Tuning a nanobody against a Bacillaceae acylphosphatase

The starting design is a 123-residue nanobody (VHH) modelled against a helical face of a Bacillaceae acylphosphatase and the neighbouring loops. All structures and outcomes here are computed predictions, not measurements.

Target: MVKTKLFVHGHVQGVGFRYYAQTKAIHRNIKGFAKNMDNGSVEIVAEGETRQLEAFIDDMKKGSPLAKVKDIEQTECSEEETFSAFDIRY

Starting nanobody: QVQLQESGGGLVQAGGSLRLSCAASGQTSSVELMGWFRQAPGKEREFVALIISINGNAYYADSVQGRFTISRDNAETTVYLQMNSLKPEDTAVYYCAALALDPDDPDESEYYWGQGTQVTVSS

Backbone model:
Amino acid sequence: MVKTKLFVHGHVQGVGFRYYAQTKAIHRNIKGFAKNMDNGSVEIVAEGETRQLEAFIDDMKKGSPLAKVKDIEQTECSEEETFSAFDIRY
Amino acid sequence: QVQLQESGGGLVQAGGSLRLSCAASGQTSSVELMGWFRQAPGKEREFVALIISINGNAYYADSVQGRFTISRDNAETTVYLQMNSLKPEDTAVYYCAALALDPDDPDESEYYWGQGTQVTVSS
């Protein structure tokens, strides 16, 4: 199990992107959350097996049809929180 | 492959209600989510509501929260949008969309779109 943090930049709020992320997370058995940030980006904390996490990140790069993903900033996640699901946080 | 057929659009007075339907056919077991988007003249298409197939969670755009309800039938092949307290600002072509797994590559998904149905809300 690997945990990472993403900040997804672009036209990604108000277009159903977080719910697209939850859908793909369920499919790939990824836990964590997606949250809209004040600067217009989406923060994603994702935990899963390495291959599935890589596939999930590729899903985020593709985006939903109305989202225009310009960049994904990936950082190490030092969060100690354990996740049982992939949640939408407000 | 998934095919989507919308129905239920029309002309209604402000404050009124309409119910849109979207019937899915084809490989419907591969559908991961279904939802509604809309496009007003001169504007970009925008998200309205969606429902995730596996868990039934429903989500809404802020502009419609509390007025619109997305639901599905027991067979999960038809999705509905109940639109209450309609405003002139809700005037748009409403599109049904589905995200479905590629039958030849289940690690890939594609979006499918309906033809759209016109909703016009008069003051």
């Amino acid at each position: 199990m690997v945990k990472t943090k993403l900040f997804v930049h672009g036209h990604v709020q108000g277009v159903g992107f977080r719910y697209y992320a939850q859908t793909k997370a369920i499919h790939r058995n990824i836990k964590g959350f997606a949250k809209n940030m004040d600067n217009g980006s989406v923060e994603i904390v994702a935990e899963g097996e390495t291959r599935q996490l890589e596939a999930f990140i590729d899903d985020m790069k593709k985006g939903s049809p109305l989202a225009k993903v310009k960049d994904i900033e990936q950082t190490e996640c030092s969060e100690e929180e354990t996740f049982s699901a992939f949640d939408i946080r407000y | 492959q998934v095919q989507l057929q919308e129905s239920g659009g029309g002309l209604v007075q402000a404050g009124g209600s309409l119910r849109l339907s979207c019937a899915a056919s084809g490989q419907t077991s591969s559908v991961e989510l279904m939802g509604w988007f809309r496009q007003a003249p001169g504007k970009e298409r925008e998200f309205v509501a969606l429902i995730i197939s596996i868990n039934g969670n429903a989500y809404y755009a802020d502009s419609v929260q509390g007025r619109f309800t997305i639901s599905r039938d027991n067979a999960e092949t038809t999705v509905y949008l109940q639109m209450n307290s309609l405003k002139p600002e809700d005037t748009a072509v409403y599109y049904c969309a589905a995200l479905a797994l590629d039958p030849d590559d289940p690690d890939e998904s594609e979006y499918y779109w309906g033809q759209g149905t016109q909703v016009t809300v008069s003051s």

Numbering runs sequentially along each chain, not by an antibody scheme. CDR1 and CDR2 lie along the target helix bearing Y19, Q22, T23, K24 and I26. CDR3 reaches target Y20, K24, H27, R28 and the stretch from K62 to P65, while framework residues cover target V15, G16, Y19, P65 and L66. Each mutant is made from, and compared with, the best design so far, which I call the template. All changes are in the binder.

1. N57Q and S109P. N57 in CDR2 only grazes target Q22, while S109 in CDR3 hydrogen-bonds to target K24. This mutant is predicted to bind far less tightly than the template. It has no reliable pose to inspect. Proline removes the hydroxyl and restricts the backbone, a plausible cause, but N57Q could contribute.

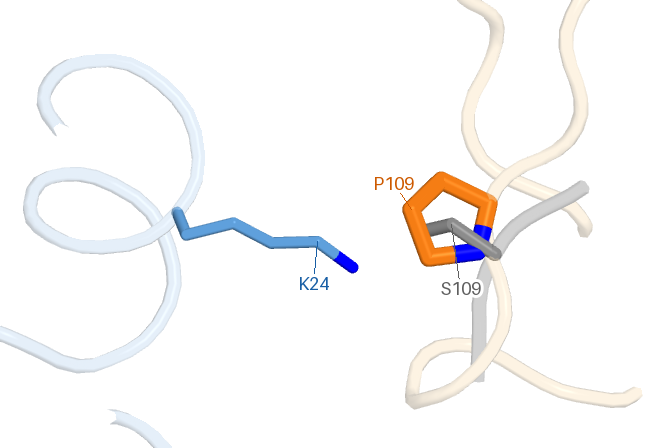
S109P beside target K24, with the old side chain gray, the new one orange and target residues blue. Here and below, any dashes link polar atoms that lie close in one sampled model; a bond that most other predictions lack is treated as absent in the text.

2. L33Y and L50Y. L33 in CDR1 rests on target T23, and L50 in CDR2 on target Y19. With these changes, the modelled association deteriorates sharply. Both contacts survive, and Y50 adds hydrogen bonds to target Q22 and the backbone of target Y19. Binder I52 replaces I54 against target I26, so the larger rings may be shifting the fit.

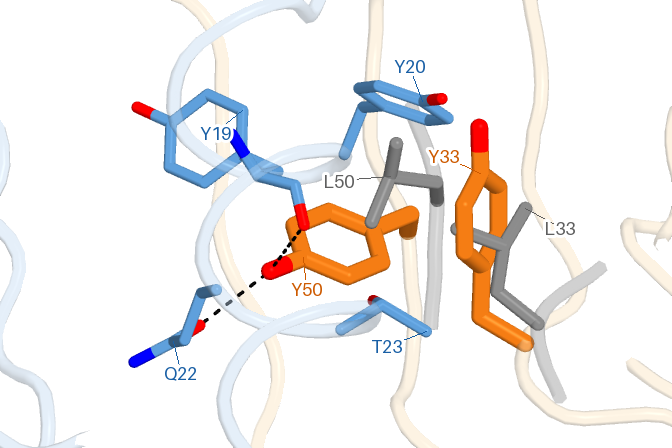
L50Y and L33Y with target Y19, Y20, Q22 and T23.

3. L101P. This CDR3 leucine leans on target H27. The change probably leaves the binder with weaker predicted binding. P101 makes no lasting contact, and the backbone hydrogen bond between binder P106 and target H27 also goes, suggesting that proline disturbs the surrounding loop.

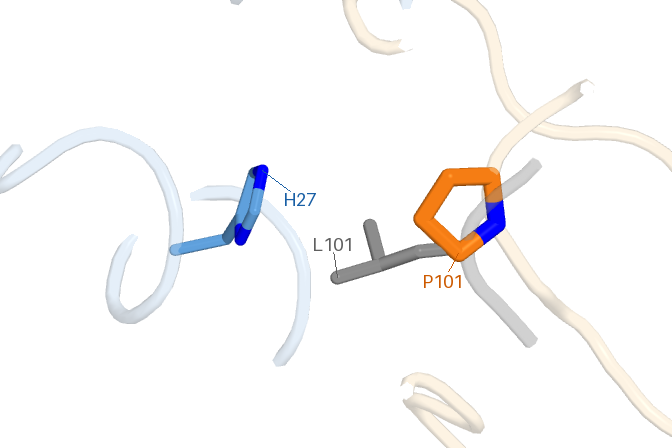
L101P with target H27.

4. Y59F. Y59 in CDR2 sits against target Y19 and I88 and hydrogen-bonds to target Q22. Taken alone, Y59F is predicted to bind far less tightly than the template. F59 keeps only the contact with target Y19. Since just a hydroxyl is missing, that group likely both bonds to the target and positions the ring.

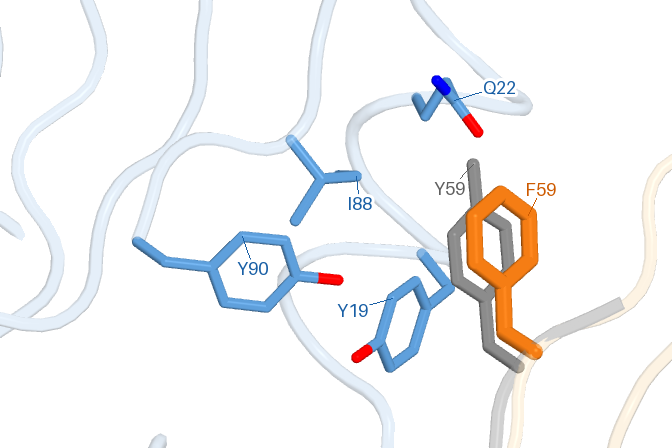
Y59F with target Y19, Q22, I88 and Y90.

5. I54F and Y59Q. I54 in CDR2 touches target I26, and Y59 spans target Y19, Q22 and I88. With this pair, the computed association deteriorates greatly. F54 still meets target I26, but Q59 retains only target Y19. Binder F47 also loses target G16 and Y19, and binder I52 loses target Q22. Removing the tyrosine is the likelier cause, given mutant 4.

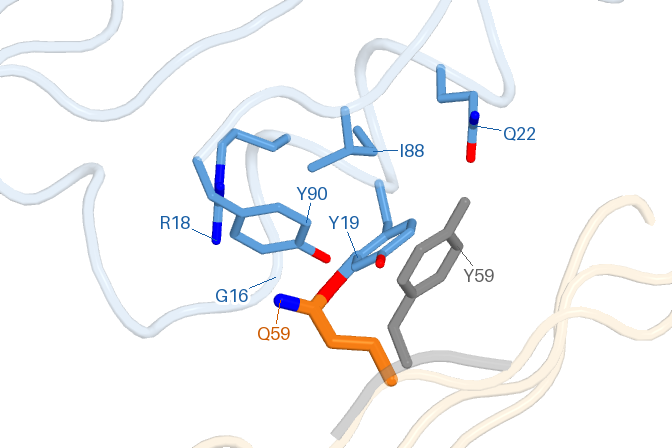
Y59Q with target residues including Y19, Q22 and I88.

6. L50I and D107N. L50 contacts target Y19, while D107 in CDR3 holds target R28 through a salt bridge and a backbone hydrogen bond. Together, the changes are expected to leave the binder binding more tightly. I50 stays on target Y19, and N107 keeps the backbone bond while trading the salt bridge for a hydrogen bond. The charge seems dispensable, though the contacts don't explain the gain. This mutant becomes the template.

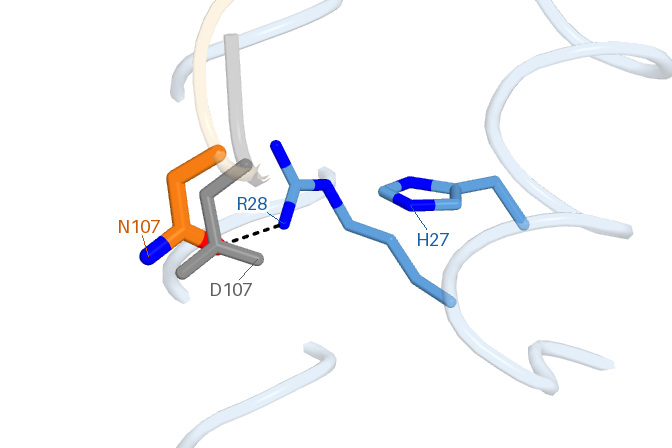
D107N with target H27 and R28.

7. L33W and I52Q. L33 lies against target T23, and I52 in CDR2 against target Q22. The mutant is predicted to bind much less tightly than the template. W33 merely brushes target Y19, Y20 and T23, while Q52 hydrogen-bonds to target Q22. New contacts appear, including framework hydrogen bonds to target H11 and G14, but binder E32, F47 and I54 lose their links to target K24, G16 and I26, respectively. The bulky indole may be reseating the binder.

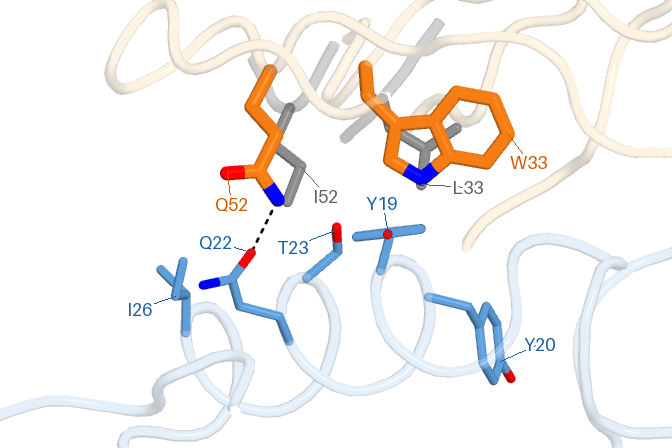
I52Q and L33W with target Y19, Y20, Q22, T23 and I26.

8. L33Y and I54P. The old side chains touch target T23 and I26, respectively. With these changes, the modelled association falls off steeply. Both new residues keep the same partners, so the contacts offer no explanation. L33Y is shared with mutant 2, which casts suspicion on it without isolating it.

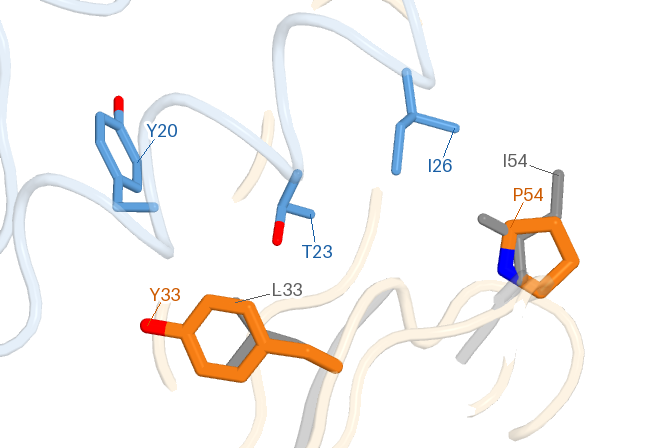
L33Y and I54P with target Y20, T23 and I26.

9. E32T and Y111T. E32 in CDR1 touches target T23 and forms a salt bridge with target K24. In this template, Y111 in CDR3 covers target Y20, S64 and P65. The pair probably leaves predicted binding far weaker. No dependable pose emerges. Threonine is likely too small to replace the ring, although the two effects can't be separated.

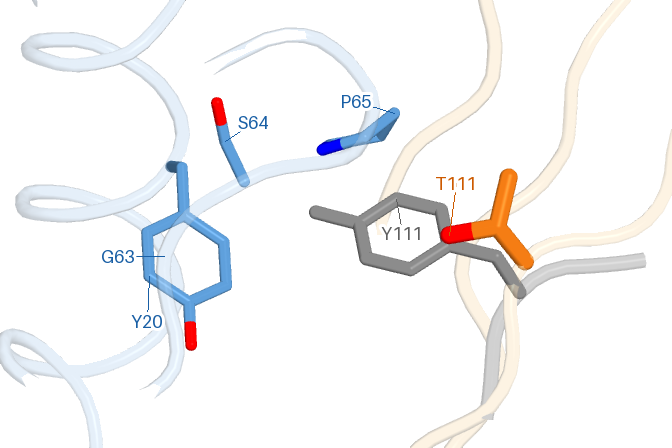
Y111T with target Y20, G63, S64 and P65.

10. E32L and I50M. E32 meets target T23 and pairs with target K24, and I50 rests on target Y19. This mutant is predicted to bind more tightly than the template. L32 gives up the salt bridge but lies against both T23 and H27 of the target, M50 stays on target Y19, and binder S109 gains a backbone hydrogen bond to target K62. Broader nonpolar packing may outweigh an exposed ion pair, but either change could be responsible. Both carry forward.

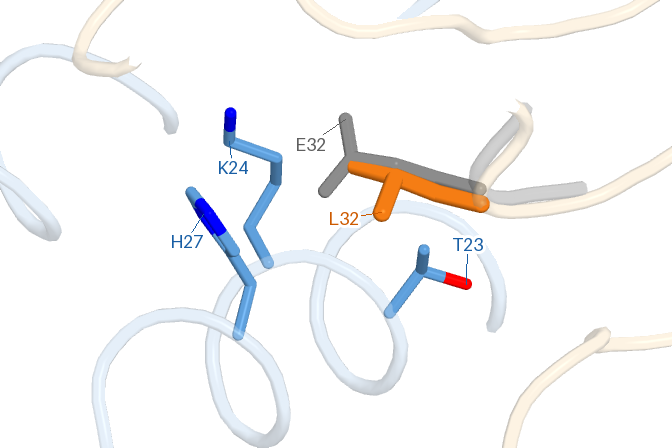
E32L with target T23, K24 and H27.

11. I54Y and Y59L. I54 touches target I26, while Y59 now nestles against target Y19, Q22 and I88 and still makes its hydrogen bond. With these changes, the computed association worsens greatly. Y54 keeps target I26, but L59 reaches only target Y19, and target K62 switches from binder S109 to E108. Leucine has neither ring nor hydroxyl, which probably accounts for much of the loss.

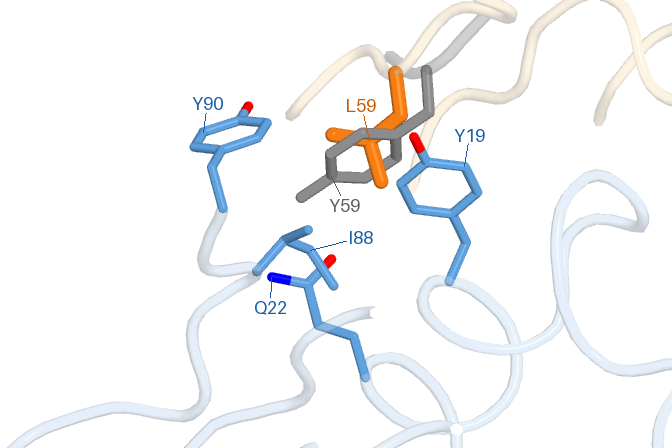
Y59L with target Y19, Q22, I88 and Y90.

12. E108T. This CDR3 glutamate makes only glancing contact with target K62 in the template. The change is expected to leave binding about as tight. T108 has no steady partner, and binder E110 forms a salt bridge with target K62, perhaps compensating. The template stays as it is.

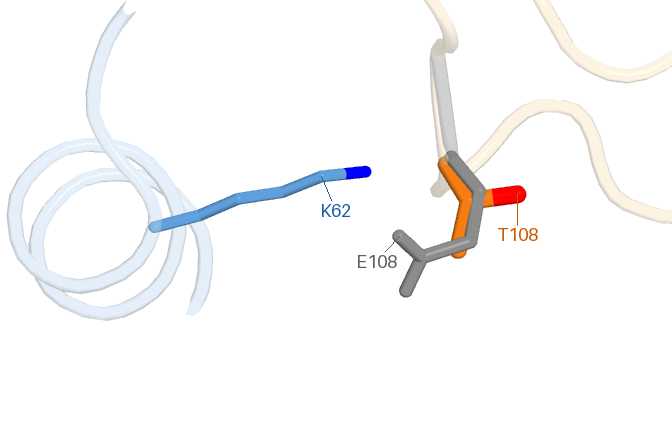
E108T with target K62.

13. Y59H and S109E. Y59 engages target Y19, Q22 and I88, and S109 hydrogen-bonds to target K24 and K62. The mutant is predicted to bind far less tightly than the template. H59 keeps most of the tyrosine's contacts. E109 bonds to target Y20 and forms a salt bridge with target K24, but sits near the target's negatively charged D59. The framework gains contacts while binder L101, N107 and Y111 each lose some, so repulsion or extra bulk may be displacing CDR3.

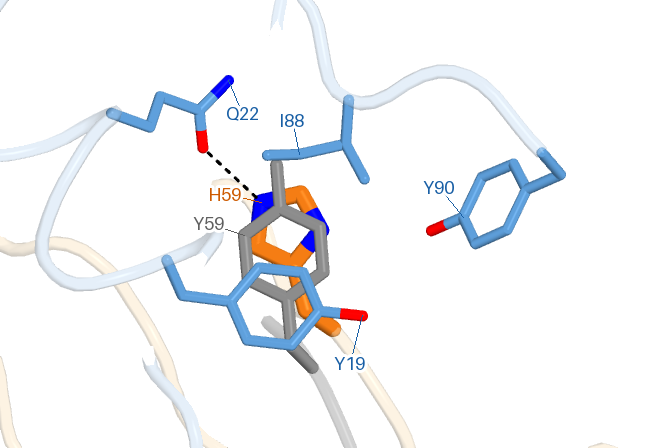
Y59H with target Y19, Q22, I88 and Y90.

14. L101D. The leucine lies against target H27. With L101D, the modelled association seems to deteriorate. D101 hydrogen-bonds to that histidine instead, which probably repays neither the lost packing nor the cost of stripping water from a carboxylate.

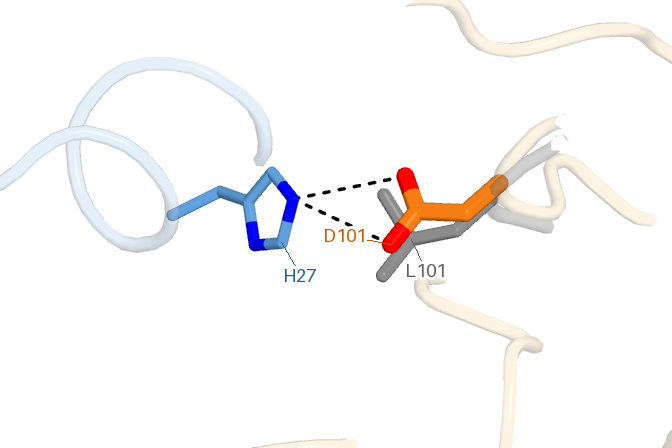
L101D with target H27.

15. P106Q. This CDR3 proline now just skims target H27. The change probably leaves predicted binding about the same. Q106 is equally peripheral, so the side chain seems to matter little. The template keeps proline.

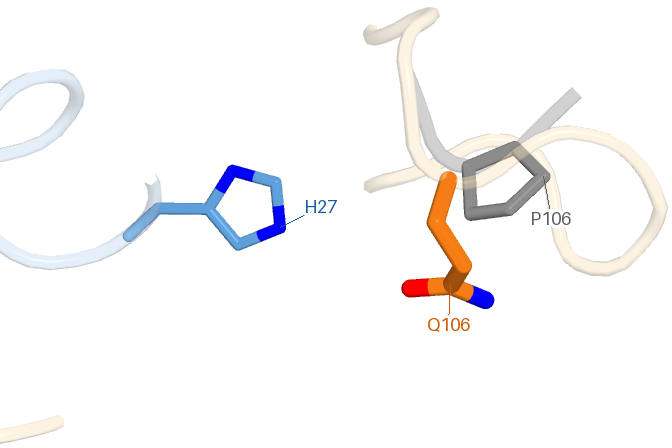
P106Q with target H27.

16. E108G and Y111D. E108 grazes target K62, and Y111 covers target Y20, S64 and P65. This mutant is predicted to bind much less tightly than the template, and it finds no convincing pose. Losing the ring is the main suspect, as in mutant 9, although glycine might also loosen the loop.

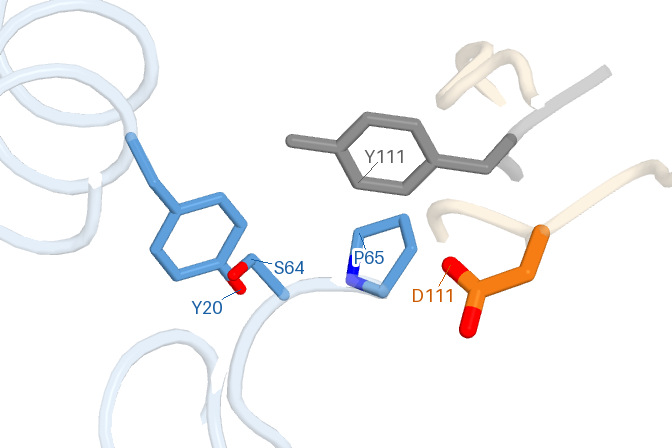
Y111D with target Y20, S64 and P65.

17. L33R. L33 sits on target T23. With L33R, the computed association deteriorates severely. The pose is too uncertain to assign contacts, but a long, charged side chain likely suits this spot poorly if it is as snug as the aromatic mutants suggest.

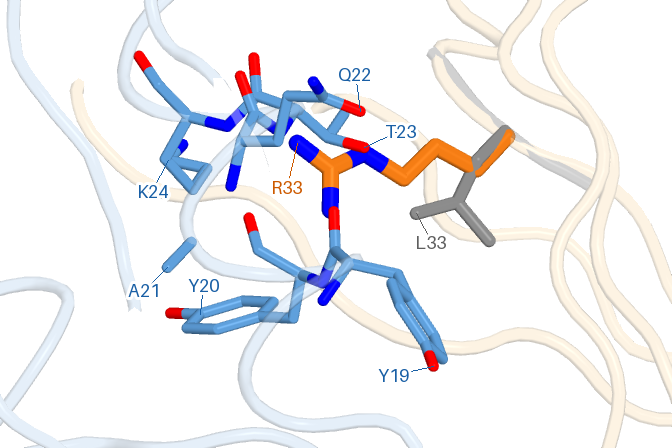
L33R laid onto the earlier design's pose, with target Y19 through K24.

18. M50P. M50 rests on target Y19. The change is expected to leave the binder binding more tightly. P50 keeps that contact, and binder R45 loses target L66, so the contacts don't explain the gain. A compact, rigid residue may help set the start of CDR2. The change is kept.

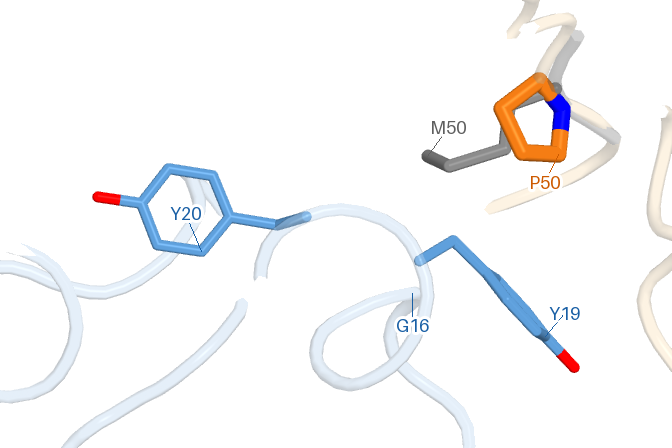
M50P with target G16, Y19 and Y20.

The best design overall is mutant 18, carrying E32L, L50P and D107N relative to the start. It is predicted to bind far better than the starting nanobody, with a confidently modelled interface.

Final nanobody: QVQLQESGGGLVQAGGSLRLSCAASGQTSSVLLMGWFRQAPGKEREFVAPIISINGNAYYADSVQGRFTISRDNAETTVYLQMNSLKPEDTAVYYCAALALDPDDPNESEYYWGQGTQVTVSS

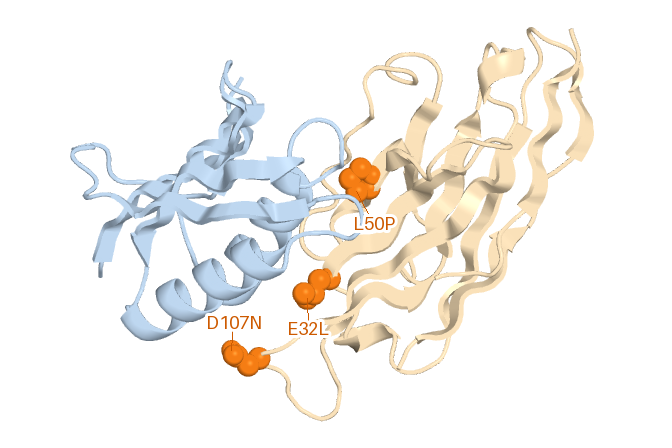
The whole final complex, with the target pale blue, the binder pale orange and side chains that differ from the start as orange spheres.

For this target, the predictions favor tyrosine at binder position 59, with its ring against target Y19 and I88 and its hydroxyl on target Q22. They also favor leucine at 33 against target T23 and at 101 against target H27, and proline over methionine at 50 against target Y19. On the weaker evidence of paired changes, they favor leucine at 32, asparagine at 107, serine at 109 and tyrosine at 111. Binder positions 106 and 108 look more forgiving.

They disfavor arginine and probably large aromatics at 33, proline or aspartate at 101, and even phenylalanine at 59. Across this helical face, they tend to reward well-fitted nonpolar packing over extra hydrogen bonds or salt bridges.